Substitutions in a minibinder against a DUF971 domain-containing protein

The surface covered by the binder lies near the N-terminus of the target, a DUF971 domain-containing protein. It comprises a strand of mixed polar and hydrophobic residues, the short helical segment that follows it, and part of a strand from later in the chain. All structures and outcomes described here are computed predictions, and none has been tested experimentally.

Target sequence: MSMQPTKLDVFQSTQQLHIEWPDGKIHELPFFGLRKNCPCVVCRGGHEKMGQFELELFFVQPTGLMEELRMKSLKAVGRHAIRITWSDGHNDGMYRHEDLYEWGEYVGAKQG

Starting binder, 70 residues: DNHYVPRVVMRREGDATIVDIEVFRRGRIVYTITIIIRRYIAIIFNPGNDRPPREIREFVQRIIEAVRRQ

Predicted complex (target, then binder):
Amino acid sequence: MSMQPTKLDVFQSTQQLHIEWPDGKIHELPFFGLRKNCPCVVCRGGHEKMGQFELELFFVQPTGLMEELRMKSLKAVGRHAIRITWSDGHNDGMYRHEDLYEWGEYVGAKQG
Amino acid sequence: DNHYVPRVVMRREGDATIVDIEVFRRGRIVYTITIIIRRYIAIIFNPGNDRPPREIREFVQRIIEAVRRQ
């Protein structure tokens, strides 16, 4: 609840979302990882898998149609989440700020 | 001429200011940027092909700061 992004920077050509946080950190999250970790029940594979994510997918290079993935829109949802509409038509996911922060920390730690 | 020329259009939508920027170089649009500015968050859409150079990113930041102060 206390962590809310201050700036969301969308880079379509490099397929990255850059998130600035109040603590001064900047996280860089590839679209492929965000799309494959969409928090909706369909993308998770059922209600019992809600909240279970595969963060290693942030390091996978997209292939095929995912090479053309774009972010059509990005909207704040209350003070706790953002909704992303993807160019493949998917828009069911509400990405919690808490999860995005943890994902950014994971991705940043693995890159070194 | 090798300099960038911005064309800026602003409007209000509720508690947000929407800024649409077209950046020209040698008569061609080289960057299109949409900024959605609210009191606590700014969302920057770079739907063009590349990350804009530092000069353009600094211009965008100055717009965000100016909008938030006024």

The starting binder cannot be placed on the target with confidence. Each round modifies the incumbent, the best design so far, and is compared with it. Residues belong to the binder unless identified as the target's.

Round 1. N46→H, in the binder's fourth strand, is disfavored by the calculation. Neither version has a reliable binding position, so there are no contacts to explain the difference. The starting design remains the incumbent.

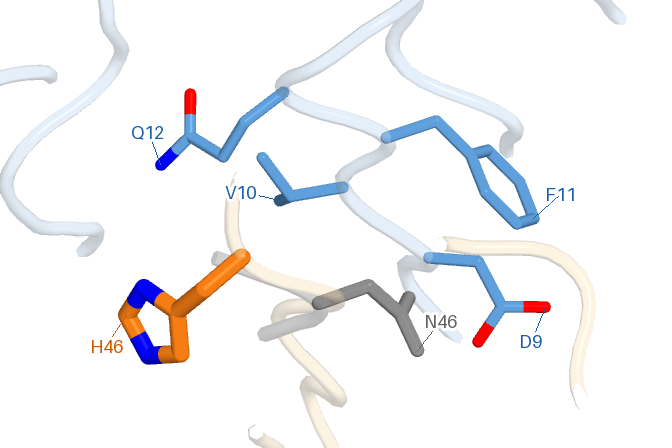
N46→H near target D9, V10, F11 and Q12, with the old side chain gray, the new one orange and target residues blue. Here and below, any dashes link polar atoms that lie close in one sampled model; the description keeps to bonds found in a majority of the models.

Round 2. With P47→A and N49→R, the modelled interface improves, and both substitutions are carried forward. The binder now has a defined position, its fourth strand paired with the target's N-terminal strand. Loop residue R49 makes a backbone hydrogen bond to target S13, while A47 has no consistent target contact. Removing proline may let the strand adopt a more regular shape, but this round cannot separate the two effects.

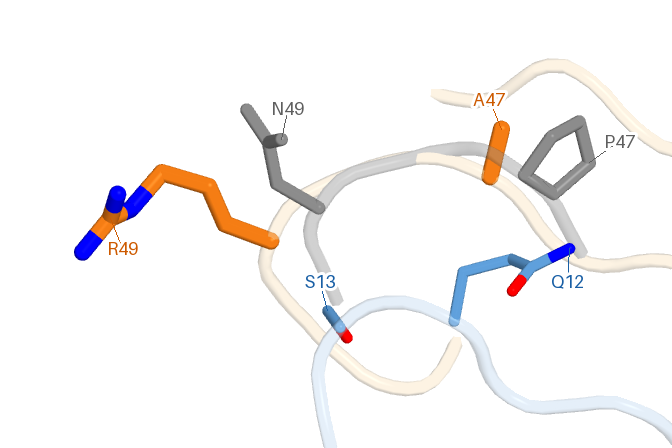
P47→A and N49→R, with target Q12 and S13.

Round 3. A42→P causes the modelled interface to deteriorate. In the fourth strand, A42 forms backbone hydrogen bonds with target T6 and L8, whereas proline retains only the pairing with target L8. Proline has no amide hydrogen to donate, which probably accounts for the loss. New packing of I41 against target Q4 and K7 does not compensate.

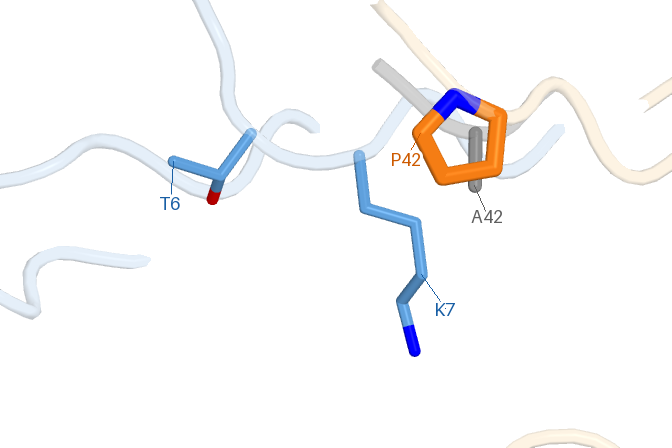
A42→P beside target T6 and K7.

Round 4. The combination of I44→R and R68→A is strongly disfavored. I44 pairs with the backbone of target L8 and V10 and lies against target K7 and D9, while helix residue R68 only grazes target T6. The variant has no dependable placement. Losing isoleucine, a good strand former, from the middle of the pairing is the likelier cause, although neither substitution is tested alone.

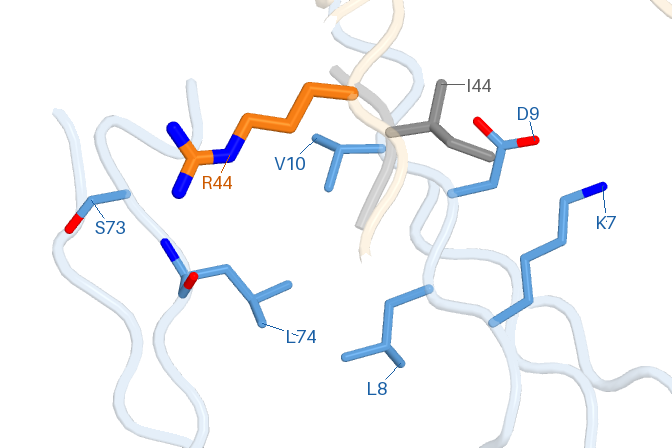
I44→R overlaid on the earlier design's pose, with target K7, L8, D9, V10, S73 and L74.

Round 5. When I44→L is combined with R51→G, the modelled interface deteriorates sharply. The incumbent rests I44 on target K7 and D9 and loop residue R51 on target F11, but the variant cannot be positioned reliably. Leucine lacks the β-branching that suits strands, and glycine removes a packing side chain while loosening the loop. Either could be responsible.

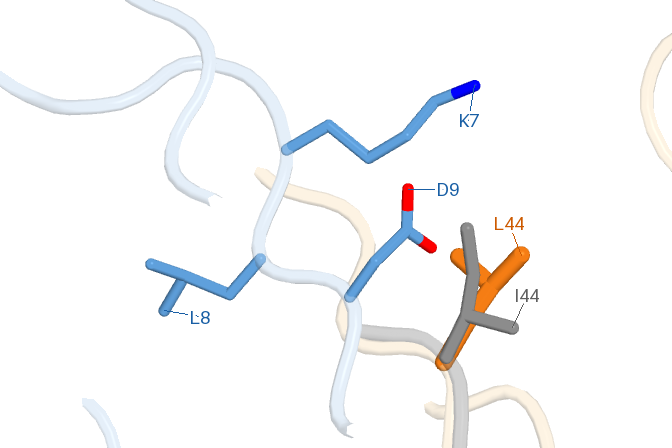
I44→L beside target K7, L8 and D9.

Round 6. Y40→D together with I43→M is heavily disfavored by the calculation. Loop residue Y40 only brushes target Q4, P5, T6 and R79, whereas I43 makes hydrophobic contact with target L8 and L74. No clear binding mode remains. Flexible methionine may fit those leucines less well, though the new charge at position 40 could also contribute.

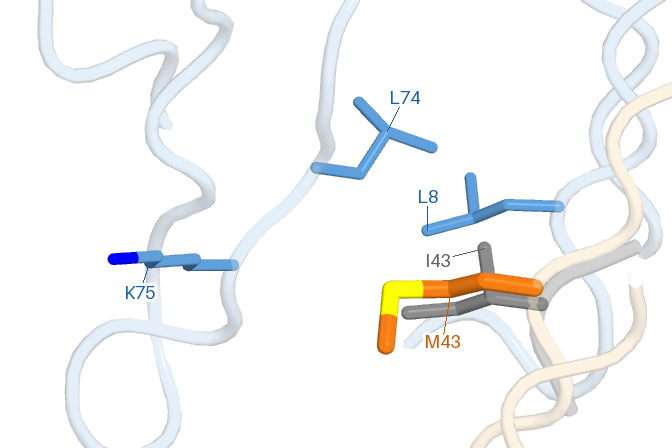
I43→M with target L8, L74 and K75.

Round 7. R51→V produces a large deterioration in the modelled interface. R51 lies against target F11, and with valine the binder's position becomes uncertain. A long arginine side chain can cover an aromatic ring that valine may not reach. The same reasoning would apply to the glycine of round 5.

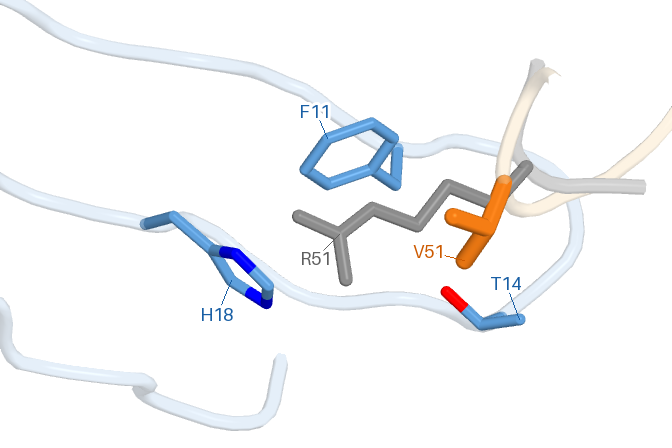
R51→V overlaid on the earlier design's pose, with target F11, T14 and H18.

Round 8. Q61→W, in the binder's helix, is disfavored. Glutamine hydrogen-bonds to target K7, while the tryptophan variant has no trustworthy placement. The bulky indole cannot accept a hydrogen bond from lysine as an amide does, which is a plausible explanation.

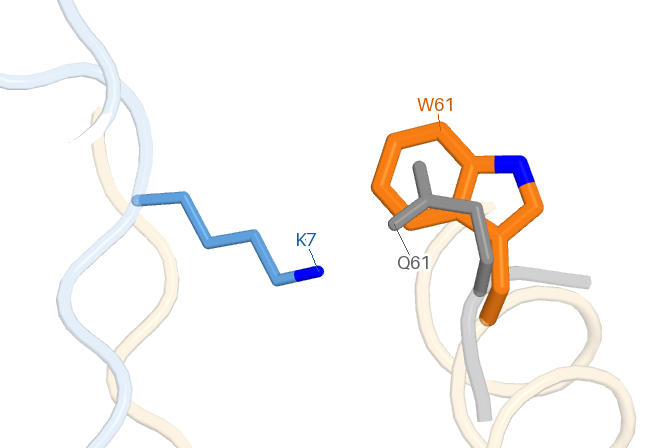
Q61→W beside target K7.

Round 9. N46→H, now applied to the round 2 design, improves the modelled interface greatly and gives a new incumbent. Like asparagine, histidine hydrogen-bonds to target D9, pairs with the backbone of target V10 and contacts target F11. It gives up a further hydrogen bond to target V10, but adds packing against target D9 and extends the backbone pairing to target Q12. The contrast with round 1 suggests that histidine helps only once the neighboring residues allow the strand to dock.

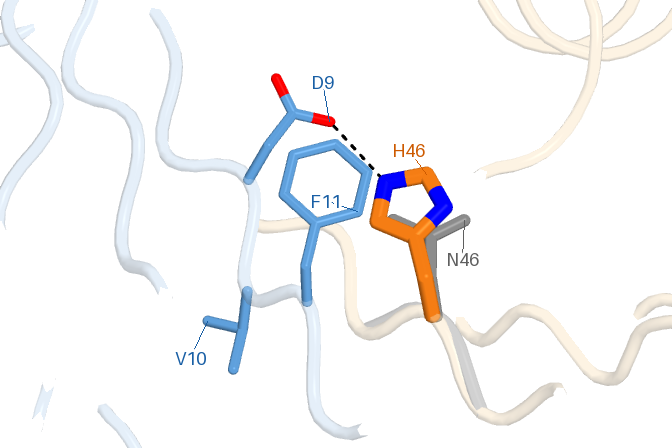
N46→H with target D9, V10 and F11.

Round 10. A42→R is strongly disfavored by the calculation. Alanine's backbone pairing with target T6 and L8 gives way to an unresolved binding mode. Arginine retains the amide hydrogen that proline lacks, so its size or charge is the probable difficulty.

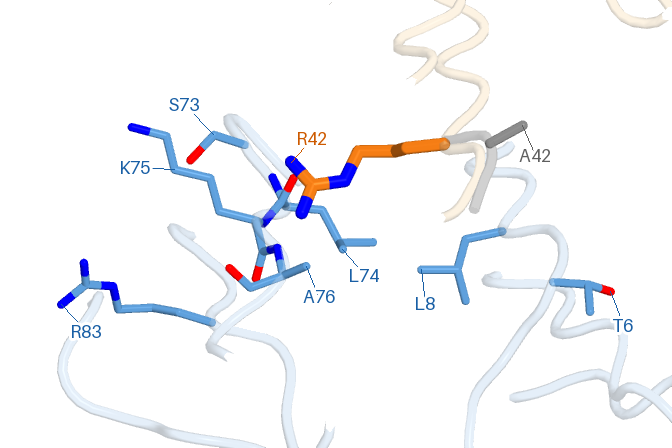
A42→R overlaid on the earlier design's pose, with target T6, L8, S73, L74, K75, A76 and R83.

Round 11. After P52→L, the modelled interface deteriorates markedly. Proline sits against target F11, whereas leucine makes no lasting target contact. H46 gains packing against target V10, but the hydrogen bond from Q61 to target K7 disappears. This distant loss suggests that the rigid proline also helps orient the binder's helix.

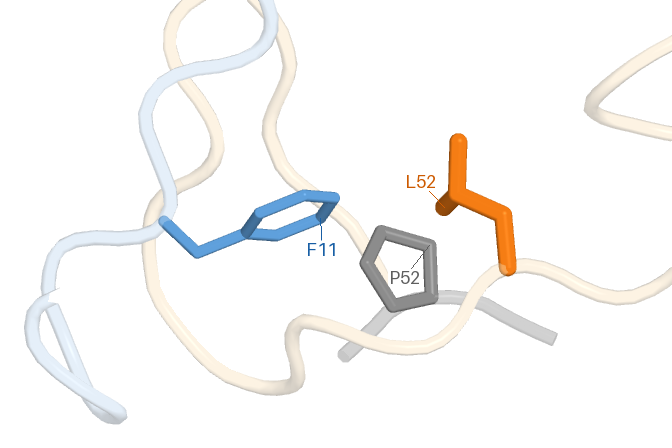
P52→L beside target F11.

Round 12. H46→N and R49→N, which restore two starting residues, are strongly disfavored. Position 46 keeps its contacts with target V10 and F11 and regains the extra hydrogen bond to the former, but loses target D9 and Q12. N49 preserves the backbone bond to target S13 and adds a hydrogen bond to target R70. Round 9 points to the loss of histidine as a likely cause. This variant differs from the start only by P47→A yet has a defined position, suggesting that this substitution suffices for docking in the model.

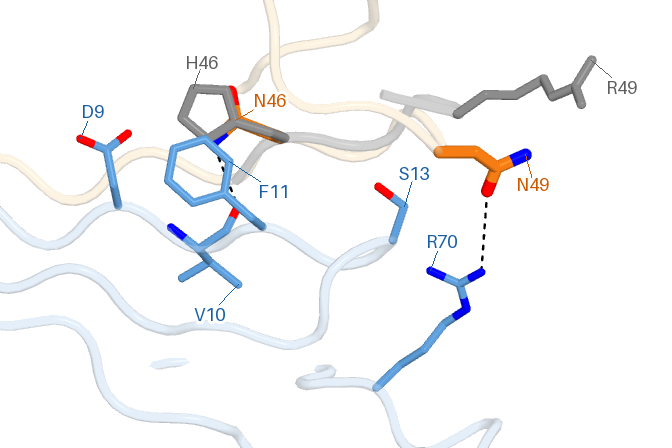
H46→N and R49→N, with target D9, V10, F11, S13 and R70.

Round 13. G48→A leaves the modelled interface essentially unchanged, and the incumbent keeps its glycine. Both residues reach target S13 through a backbone hydrogen bond, which needs no particular side chain. Packing between P52 and target F11 is lost at little apparent cost, so that contact alone probably does not explain round 11.

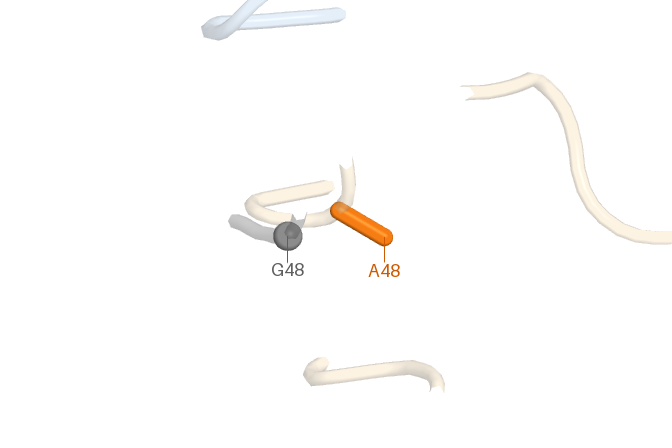
G48→A, with no target residue near enough to be drawn.

Round 14. With D50→P, the modelled interface deteriorates severely. Aspartate makes only glancing contact with target S13, yet the proline variant cannot be placed with confidence. So light a contact does not explain the result; proline may instead force an unsuitable shape on the loop backbone.

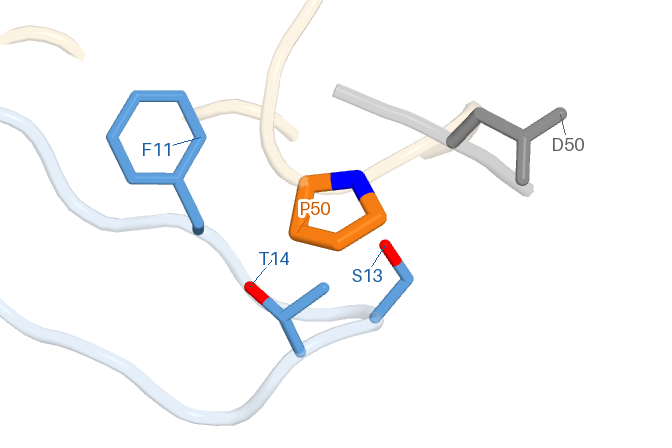
D50→P overlaid on the earlier design's pose, with target F11, S13 and T14.

Round 15. Pairing A42→F with H46→N is heavily disfavored. In the incumbent, these positions hold the two ends of the strand pairing, at target T6 and L8 and at target V10 and Q12. The variant has no reliable position. It differs from the docked round 2 design only by F42, which implicates phenylalanine and, with round 10, suggests limited room at position 42.

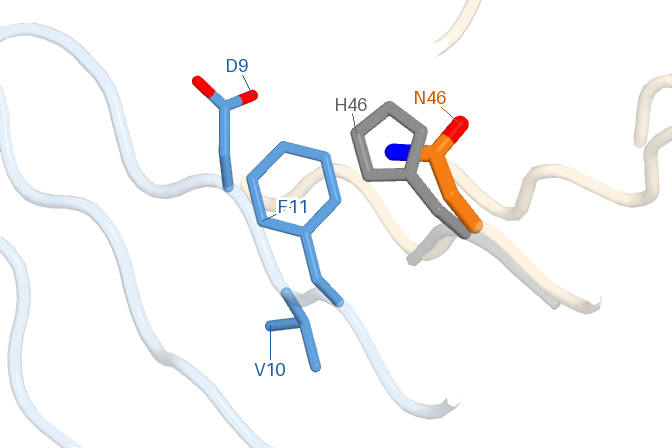
H46→N with target D9, V10 and F11.

Round 16. D50→T is strongly favored by the calculation and is retained. Where aspartate only skims target S13, threonine forms a backbone hydrogen bond to it. R51 gains such a bond too, while G48 and R49 lose theirs. Because the new bonds involve the backbone, neutral threonine probably acts by shifting how the loop meets the target, in a way that proline may not permit.

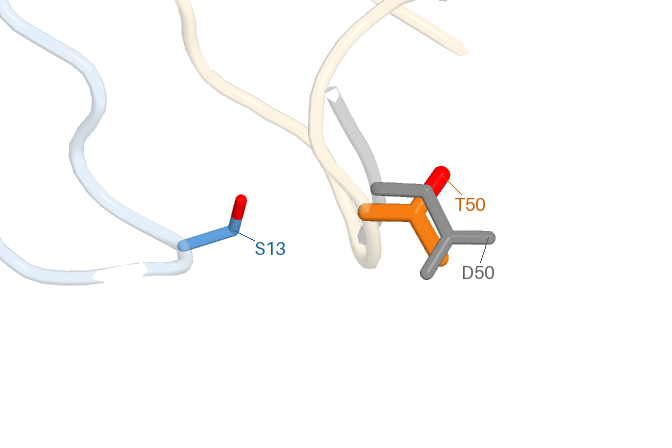
D50→T beside target S13.

The round 16 design is the best overall. It carries N46→H, P47→A, N49→R and D50→T, and its interface is confidently predicted and greatly improved over the start.

Final binder: DNHYVPRVVMRREGDATIVDIEVFRRGRIVYTITIIIRRYIAIIFHAGRTRPPREIREFVQRIIEAVRRQ

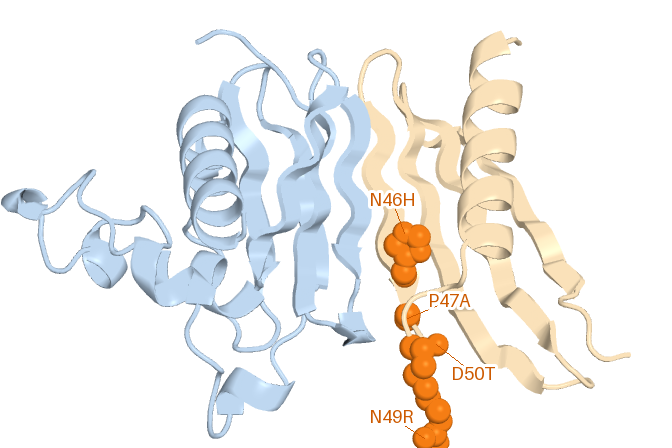
The final complex, with the target pale blue, the binder pale orange and the side chains that differ from the start shown as orange spheres.

Against this target, the predictions favor a binder strand that pairs, through positions 42, 44 and 46, with the backbone of target T6, L8, V10 and Q12. They prefer small alanine at 42, histidine at 46 to engage target D9 and F11, and alanine over proline at 47. Hydrophobic side chains line the pairing: I41 meets target P5 and L8, I43 meets target L8 and L74, I44 lies along target K7 and D9, and F45 covers target V10, M71, S73 and L74. Their exact requirements are less certain, since 41 and 45 are never varied and 43 and 44 change only in combinations.

Beyond the strand, the calculation favors threonine at 50 in a loop whose backbone reaches target S13, and an amide at 61 to bond with target K7. Long R51 and rigid P52 gather with R57 around target F11. The predictions argue against proline at 42 or 50, bulky residues at 42 or 61, a short side chain at 51 and leucine at 52.